The target was a response regulator from Runella.

Target sequence: MKNEKVNIFYIDDDADDRMLFEEALAEVDKSIALTALEDADELLYILDNPPPVPYLIFVDLNMPRKNGYQLLKEIKSNQSFRRFPVLILTTSAEEEAIENARLLGANAFITKPSNFASLKAILNKCLKLDWNIASPHGFVIGAN

Starting nanobody, numbered sequentially rather than by an antibody scheme: EVQLVESGGGLVQAGGSLRLSCVASGITFDDSFSAWYRQPPGNERDWVATILEDGSVYADSVKGRFTVSRDNAKNTLYLQMNSLEPEDTATYYCWDFDYEIWGQGTLVTVSS

All structures and binding effects described here were inferred by computation, not observed experimentally.

The first round swapped binder Tyr58 to His, Phe97 to Arg and Asp98 to Ser, and predicted binding deteriorated sharply relative to the starting nanobody, which remained the parent sequence. In CDR3, Phe97 had rested against target Tyr69, and Asp98 had formed a salt bridge with target Lys73. The variant could not be placed reliably, perhaps because it lost both an aromatic contact and a charge pair.

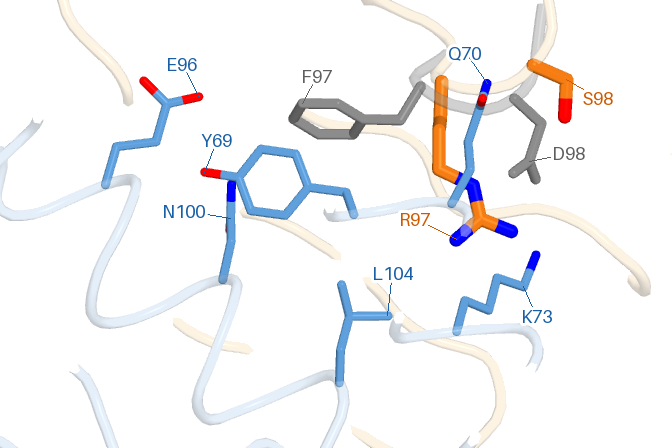
Phe97 to Arg and Asp98 to Ser on the earlier pose, with old side chains gray, new ones orange and target residues, including Tyr69 and Lys73, blue. The close-ups each come from a single predicted structure, whose polar contacts are dashed; the text goes by what most predictions agree on, which may be fewer bonds.

With Leu52 to Arg, Val57 to Ser and Asp98 to Trp introduced, predicted affinity fell steeply. Leu52 in CDR2 had lain against target Lys73, Leu103 and Leu104. No dependable complex emerged, but adding a positive charge near that lysine while removing its acidic partner was plausibly unfavourable.

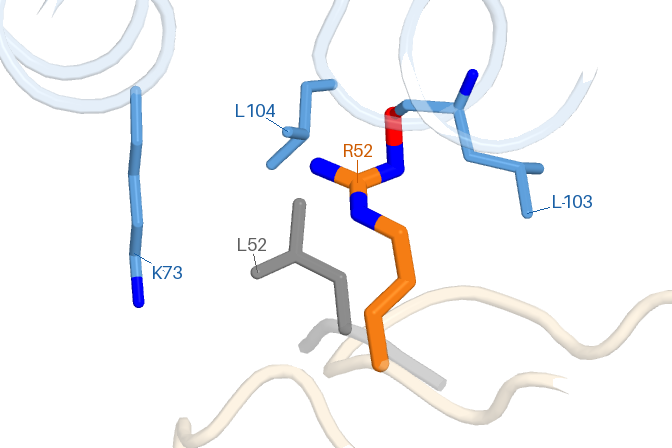
Leu52 to Arg beside target Lys73, Leu103 and Leu104.

Swapping Val57 to Asn and Phe97 to Trp greatly weakened computed affinity. Val57 in CDR2 had contacted target Glu99 and Leu103. The new binding mode was uncertain; asparagine may have suited the leucine poorly, or tryptophan may have been too bulky beside target Tyr69.

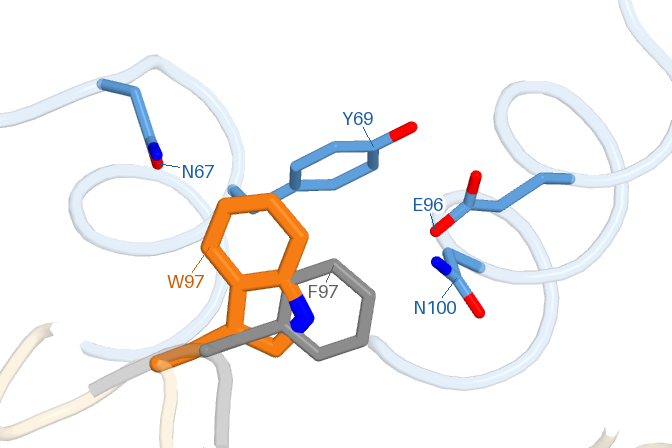
Phe97 to Trp near target Tyr69, Glu96 and Asn100.

When introduced together, Ser32 to Arg, Phe33 to Ile and Val57 to Leu severely impaired modelled binding. Phe33 in CDR1 had spanned target Tyr69, Asn100 and Leu104. Binder positions 33 and 57 stayed hydrophobic, yet no reliable complex formed, suggesting that shape mattered or that Arg32 repelled target Lys73.

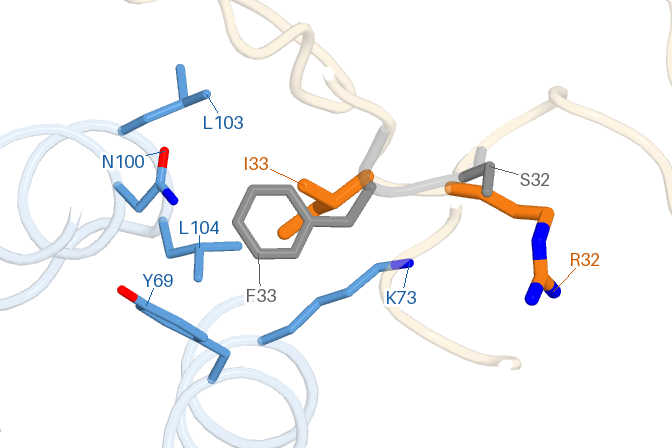
Phe33 to Ile and Ser32 to Arg on the earlier pose, near target Tyr69, Lys73 and Leu104.

In the variant carrying Thr50 to Asn, Ser56 to Asp and Val57 to Ile, interaction was predicted to be strongly disfavoured. Thr50 in CDR2 had hydrogen-bonded to target Asn100 and touched target Leu103. Larger side chains may have crowded this patch, although the variant's placement was unresolved.

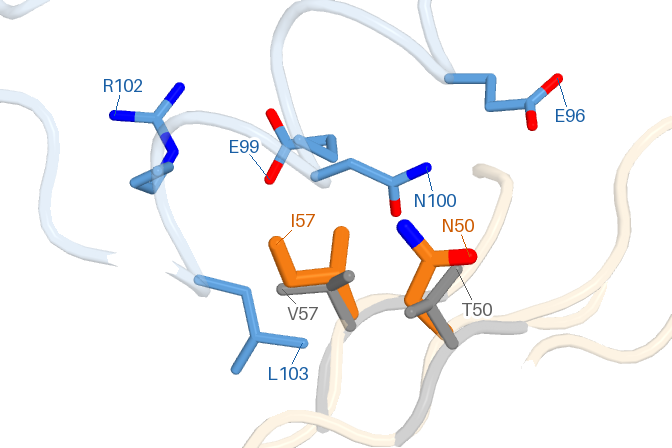
Thr50 to Asn and Val57 to Ile on the earlier pose, near target Glu99, Asn100 and Leu103.

For Ser32 to Gln, Phe33 to Trp and Asp98 to Tyr, predicted binding deteriorated greatly relative to the parent sequence. No credible arrangement was found. Tyrosine could not replace the charge facing target Lys73, and tryptophan may have overfilled the space that binder Phe33 had occupied.

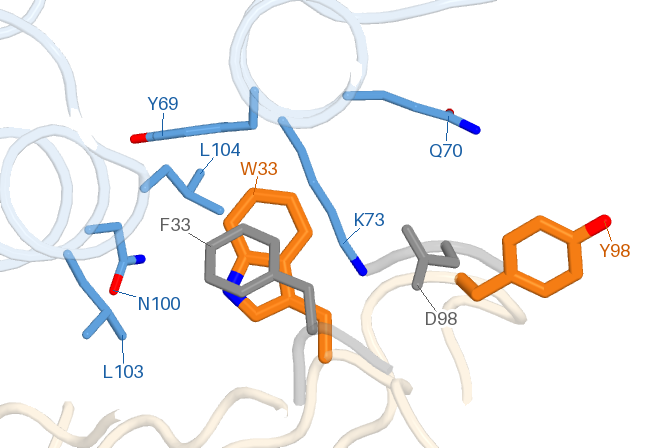
Phe33 to Trp and Asp98 to Tyr near target Tyr69, Gln70 and Lys73.

With Phe33 to Asn, Ala59 to Gly and Glu100 to Ala in place, computed affinity dropped sharply. The swaps removed the CDR1 ring and the CDR3 carboxylate that had hydrogen-bonded to target Asn67, whereas Ala59 had only grazed target Glu95. Either of the first two losses might explain why no clear binding mode remained.

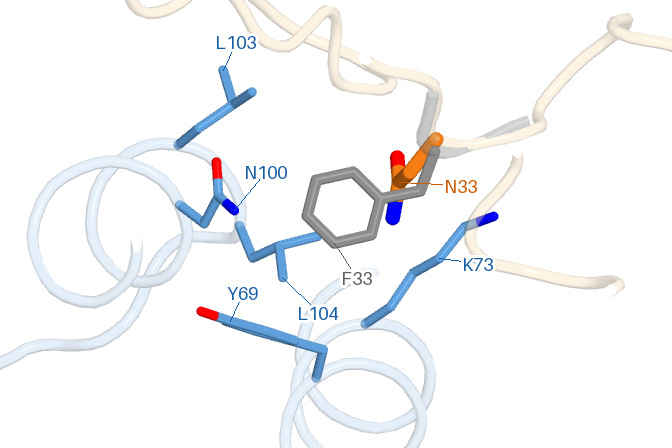
Phe33 to Asn on the earlier pose, near target Tyr69, Asn100 and Leu104.

The combination of Leu52 to Phe, Ser56 to Val and Asp98 to Thr weakened predicted affinity drastically. Its contacts could not be assigned. Binder position 52 remained hydrophobic and Ser56 had been peripheral, so the missing salt bridge to target Lys73 was a likely, though not isolated, cause.

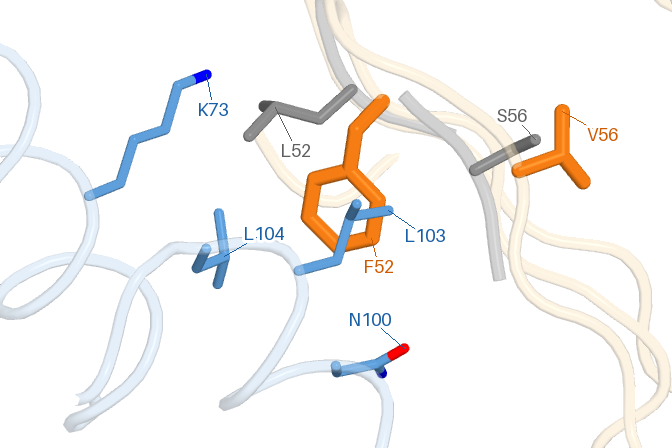
Leu52 to Phe and Ser56 to Val near target Lys73, Leu103 and Leu104.

Introduced into the same parent sequence, Tyr58 to Phe, Phe97 to Val and Glu100 to Ser greatly impaired modelled binding. No trustworthy complex resulted. The shorter side chains at binder positions 97 and 100 may have failed to reach target Tyr69 and Asn67.

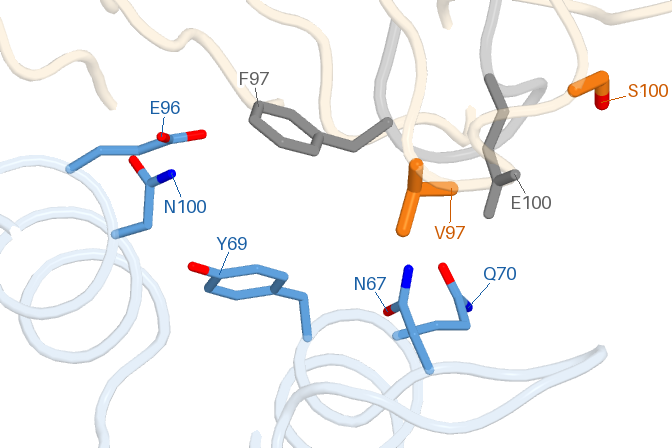
Phe97 to Val and Glu100 to Ser near target Asn67, Tyr69 and Gln70.

Under the swaps Ser32 to Asp, Ser34 to Leu and Phe97 to Tyr, interaction was predicted to be favoured, and this variant became the parent sequence. Tyr97 kept a ring against target Tyr69 and hydrogen-bonded to target Glu96 and Asn100, in place of the earlier backbone bond to target Gln70. Binder Asp31 gained a salt bridge to target Lys73, while binder Leu52 lost contact with that lysine. Asp32 only brushed the target and Leu34 made no lasting contact, so the added hydroxyl was the most direct explanation, although it was not tested alone.

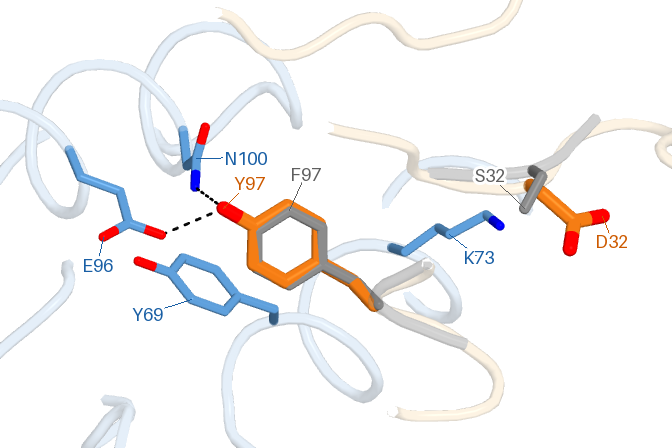
Phe97 to Tyr and Ser32 to Asp near target Tyr69, Lys73, Glu96 and Asn100.

The next round combined Val57 to Gln, Tyr97 to Thr and Glu100 to Asn, and predicted binding deteriorated severely against the new parent sequence. The complex was poorly defined. Threonine retained a hydroxyl but probably lacked the reach to engage target Glu96 and Asn100, and offered no ring to target Tyr69.

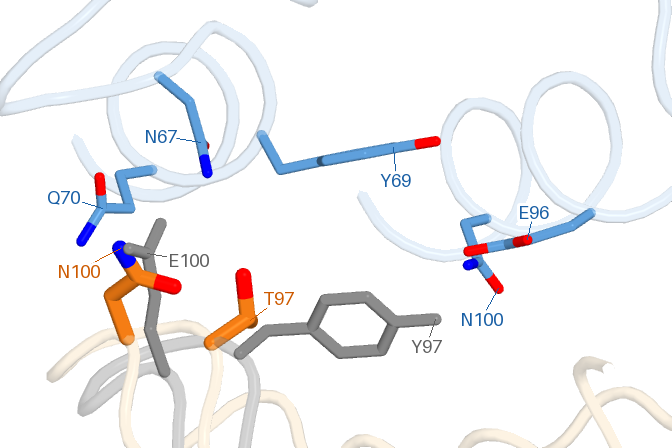
Tyr97 to Thr and Glu100 to Asn near target Asn67, Tyr69, Glu96 and Asn100.

With Leu52 to Trp and Asp98 to Gln introduced, computed affinity fell. The binder was modelled in a different position, with Trp52 against target Leu20, Glu23 and Phe116, and Gln98 just reaching target Ser114. Losing the salt bridge to target Lys73, adding bulk beside target Leu103 and Leu104, or both may have destabilised the original arrangement.

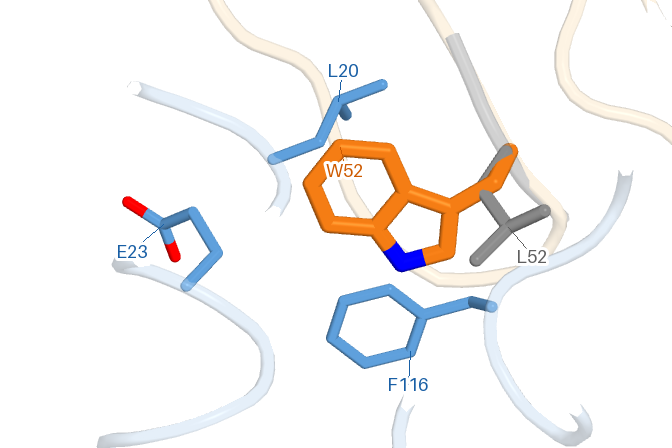
Leu52 to Trp near target Leu20, Glu23 and Phe116, with the old binder overlaid on the new pose.

Swapping Asp31 to Leu, Leu52 to Pro and Ser56 to Ala greatly weakened predicted affinity. Leu31 preserved the backbone hydrogen bond to target Lys73 but not the salt bridge. Pro52 held target Leu103 but lost Leu104, and Ala56 remained marginal. Reduced charge pairing and hydrophobic coverage could both have contributed.

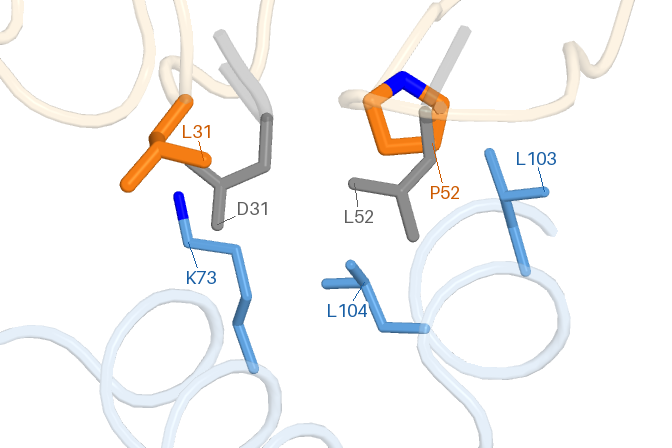
Leu52 to Pro and Asp31 to Leu near target Lys73, Leu103 and Leu104.

When introduced together, Leu52 to Met and Tyr97 to Arg severely impaired modelled binding. The variant had no convincing placement. Although arginine could in principle pair with target Glu96, it probably could not reproduce the combined ring packing and hydrogen bonding of Tyr97.

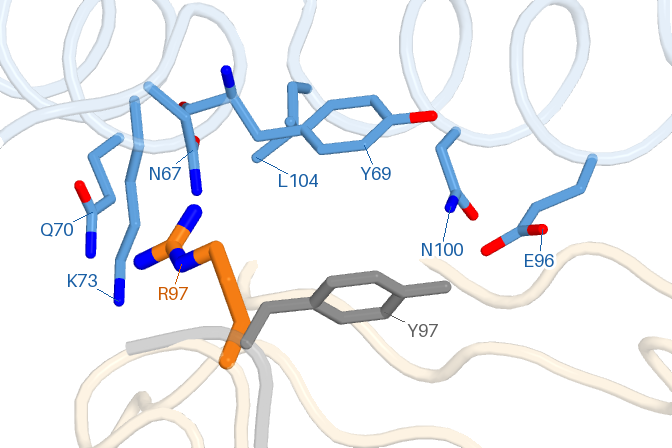
Tyr97 to Arg on the earlier pose, near target Tyr69, Glu96 and Asn100.

In the variant with Leu52 to Tyr and Gly55 to Asn, interaction was predicted to be more favourable, and both swaps entered the parent sequence. Tyr52 kept the contacts with target Leu103 and Leu104 and also reached target Lys73, whose long aliphatic chain can lie against a ring. Asn55, like the glycine, only skimmed target Leu103. The wider packing may have outweighed the loss of binder Asp31's backbone bond to the lysine.

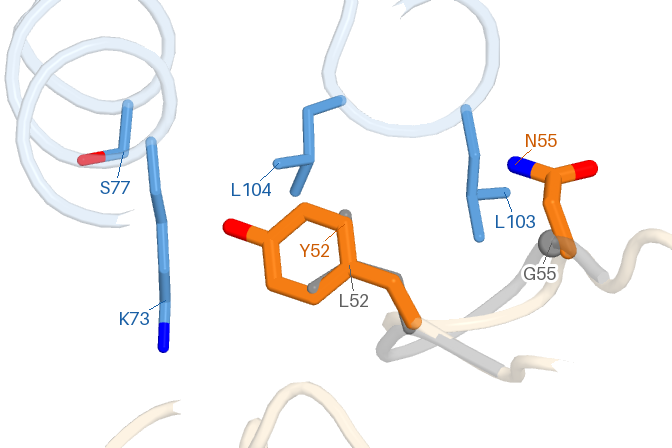
Leu52 to Tyr and Gly55 to Asn near target Lys73, Ser77, Leu103 and Leu104.

For Thr50 to Val, Ser56 to Arg and Asp98 to Pro, predicted binding deteriorated sharply, and the parent sequence was retained. No reliable geometry emerged. Valine lacked a hydroxyl for target Asn100, while proline removed the charge facing target Lys73 and may have disrupted the backbone bond to target Gln70.

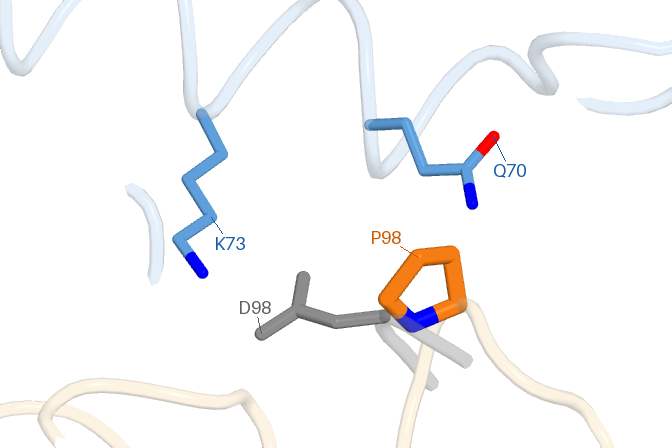
Asp98 to Pro on the earlier pose, beside target Gln70 and Lys73.

With Thr50 to Ser, Ser56 to Ala and Tyr99 to Asn introduced, predicted affinity rose, and the swaps were kept. Ser50 retained the hydrogen bond to target Asn100 but gave up threonine's packing. Binder Phe33 now reached target Leu103, possibly using the freed space, and binder Asp31 regained its backbone bond to target Lys73. Ala56 stayed peripheral and binder position 99 had no persistent contact before or after, so the contacts did not establish which swap helped.

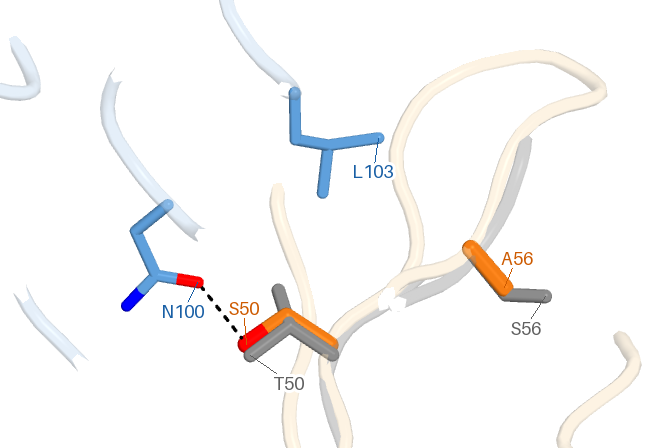
Thr50 to Ser and Ser56 to Ala beside target Asn100 and Leu103.

This variant was the best overall and was predicted to bind far better than the starting nanobody. It carried Ser32 to Asp, Ser34 to Leu, Thr50 to Ser, Leu52 to Tyr, Gly55 to Asn, Ser56 to Ala, Phe97 to Tyr and Tyr99 to Asn.

Final sequence: EVQLVESGGGLVQAGGSLRLSCVASGITFDDDFLAWYRQPPGNERDWVASIYEDNAVYADSVKGRFTVSRDNAKNTLYLQMNSLEPEDTATYYCWDYDNEIWGQGTLVTVSS

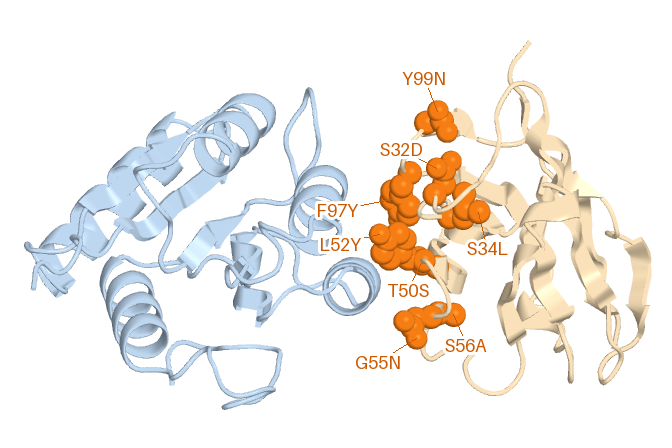
The final complex, with the target pale blue, the binder pale orange and side chains that differ from the start as orange spheres.

The predictions favoured a binder that covered this largely helical site with aromatic rings supported by polar contacts. Binder Phe33 and Tyr52 shared target Leu103 and Leu104, while binder Tyr97 lay against target Tyr69 and hydrogen-bonded to target Glu96 and Asn100. Also preferred were a small hydroxyl side chain at position 50 for target Asn100, valine at 57 against target Glu99 and Leu103, and aspartates at 31 and 98 near target Lys73. Binder Glu100 finished hydrogen-bonded to target Gln70. Framework Tyr37, Trp47 and Asp60, which were never varied, met the target's Glu95, Glu96 and Glu99 patch.

The predictions disfavoured every variant that replaced binder Phe33, Val57, Asp98 or Glu100, put anything but phenylalanine or tyrosine at 97, or removed the hydroxyl at 50. Because swaps always came in groups, these preferences remained inferences, particularly at position 52, where each unsuccessful replacement accompanied the loss of another interface side chain.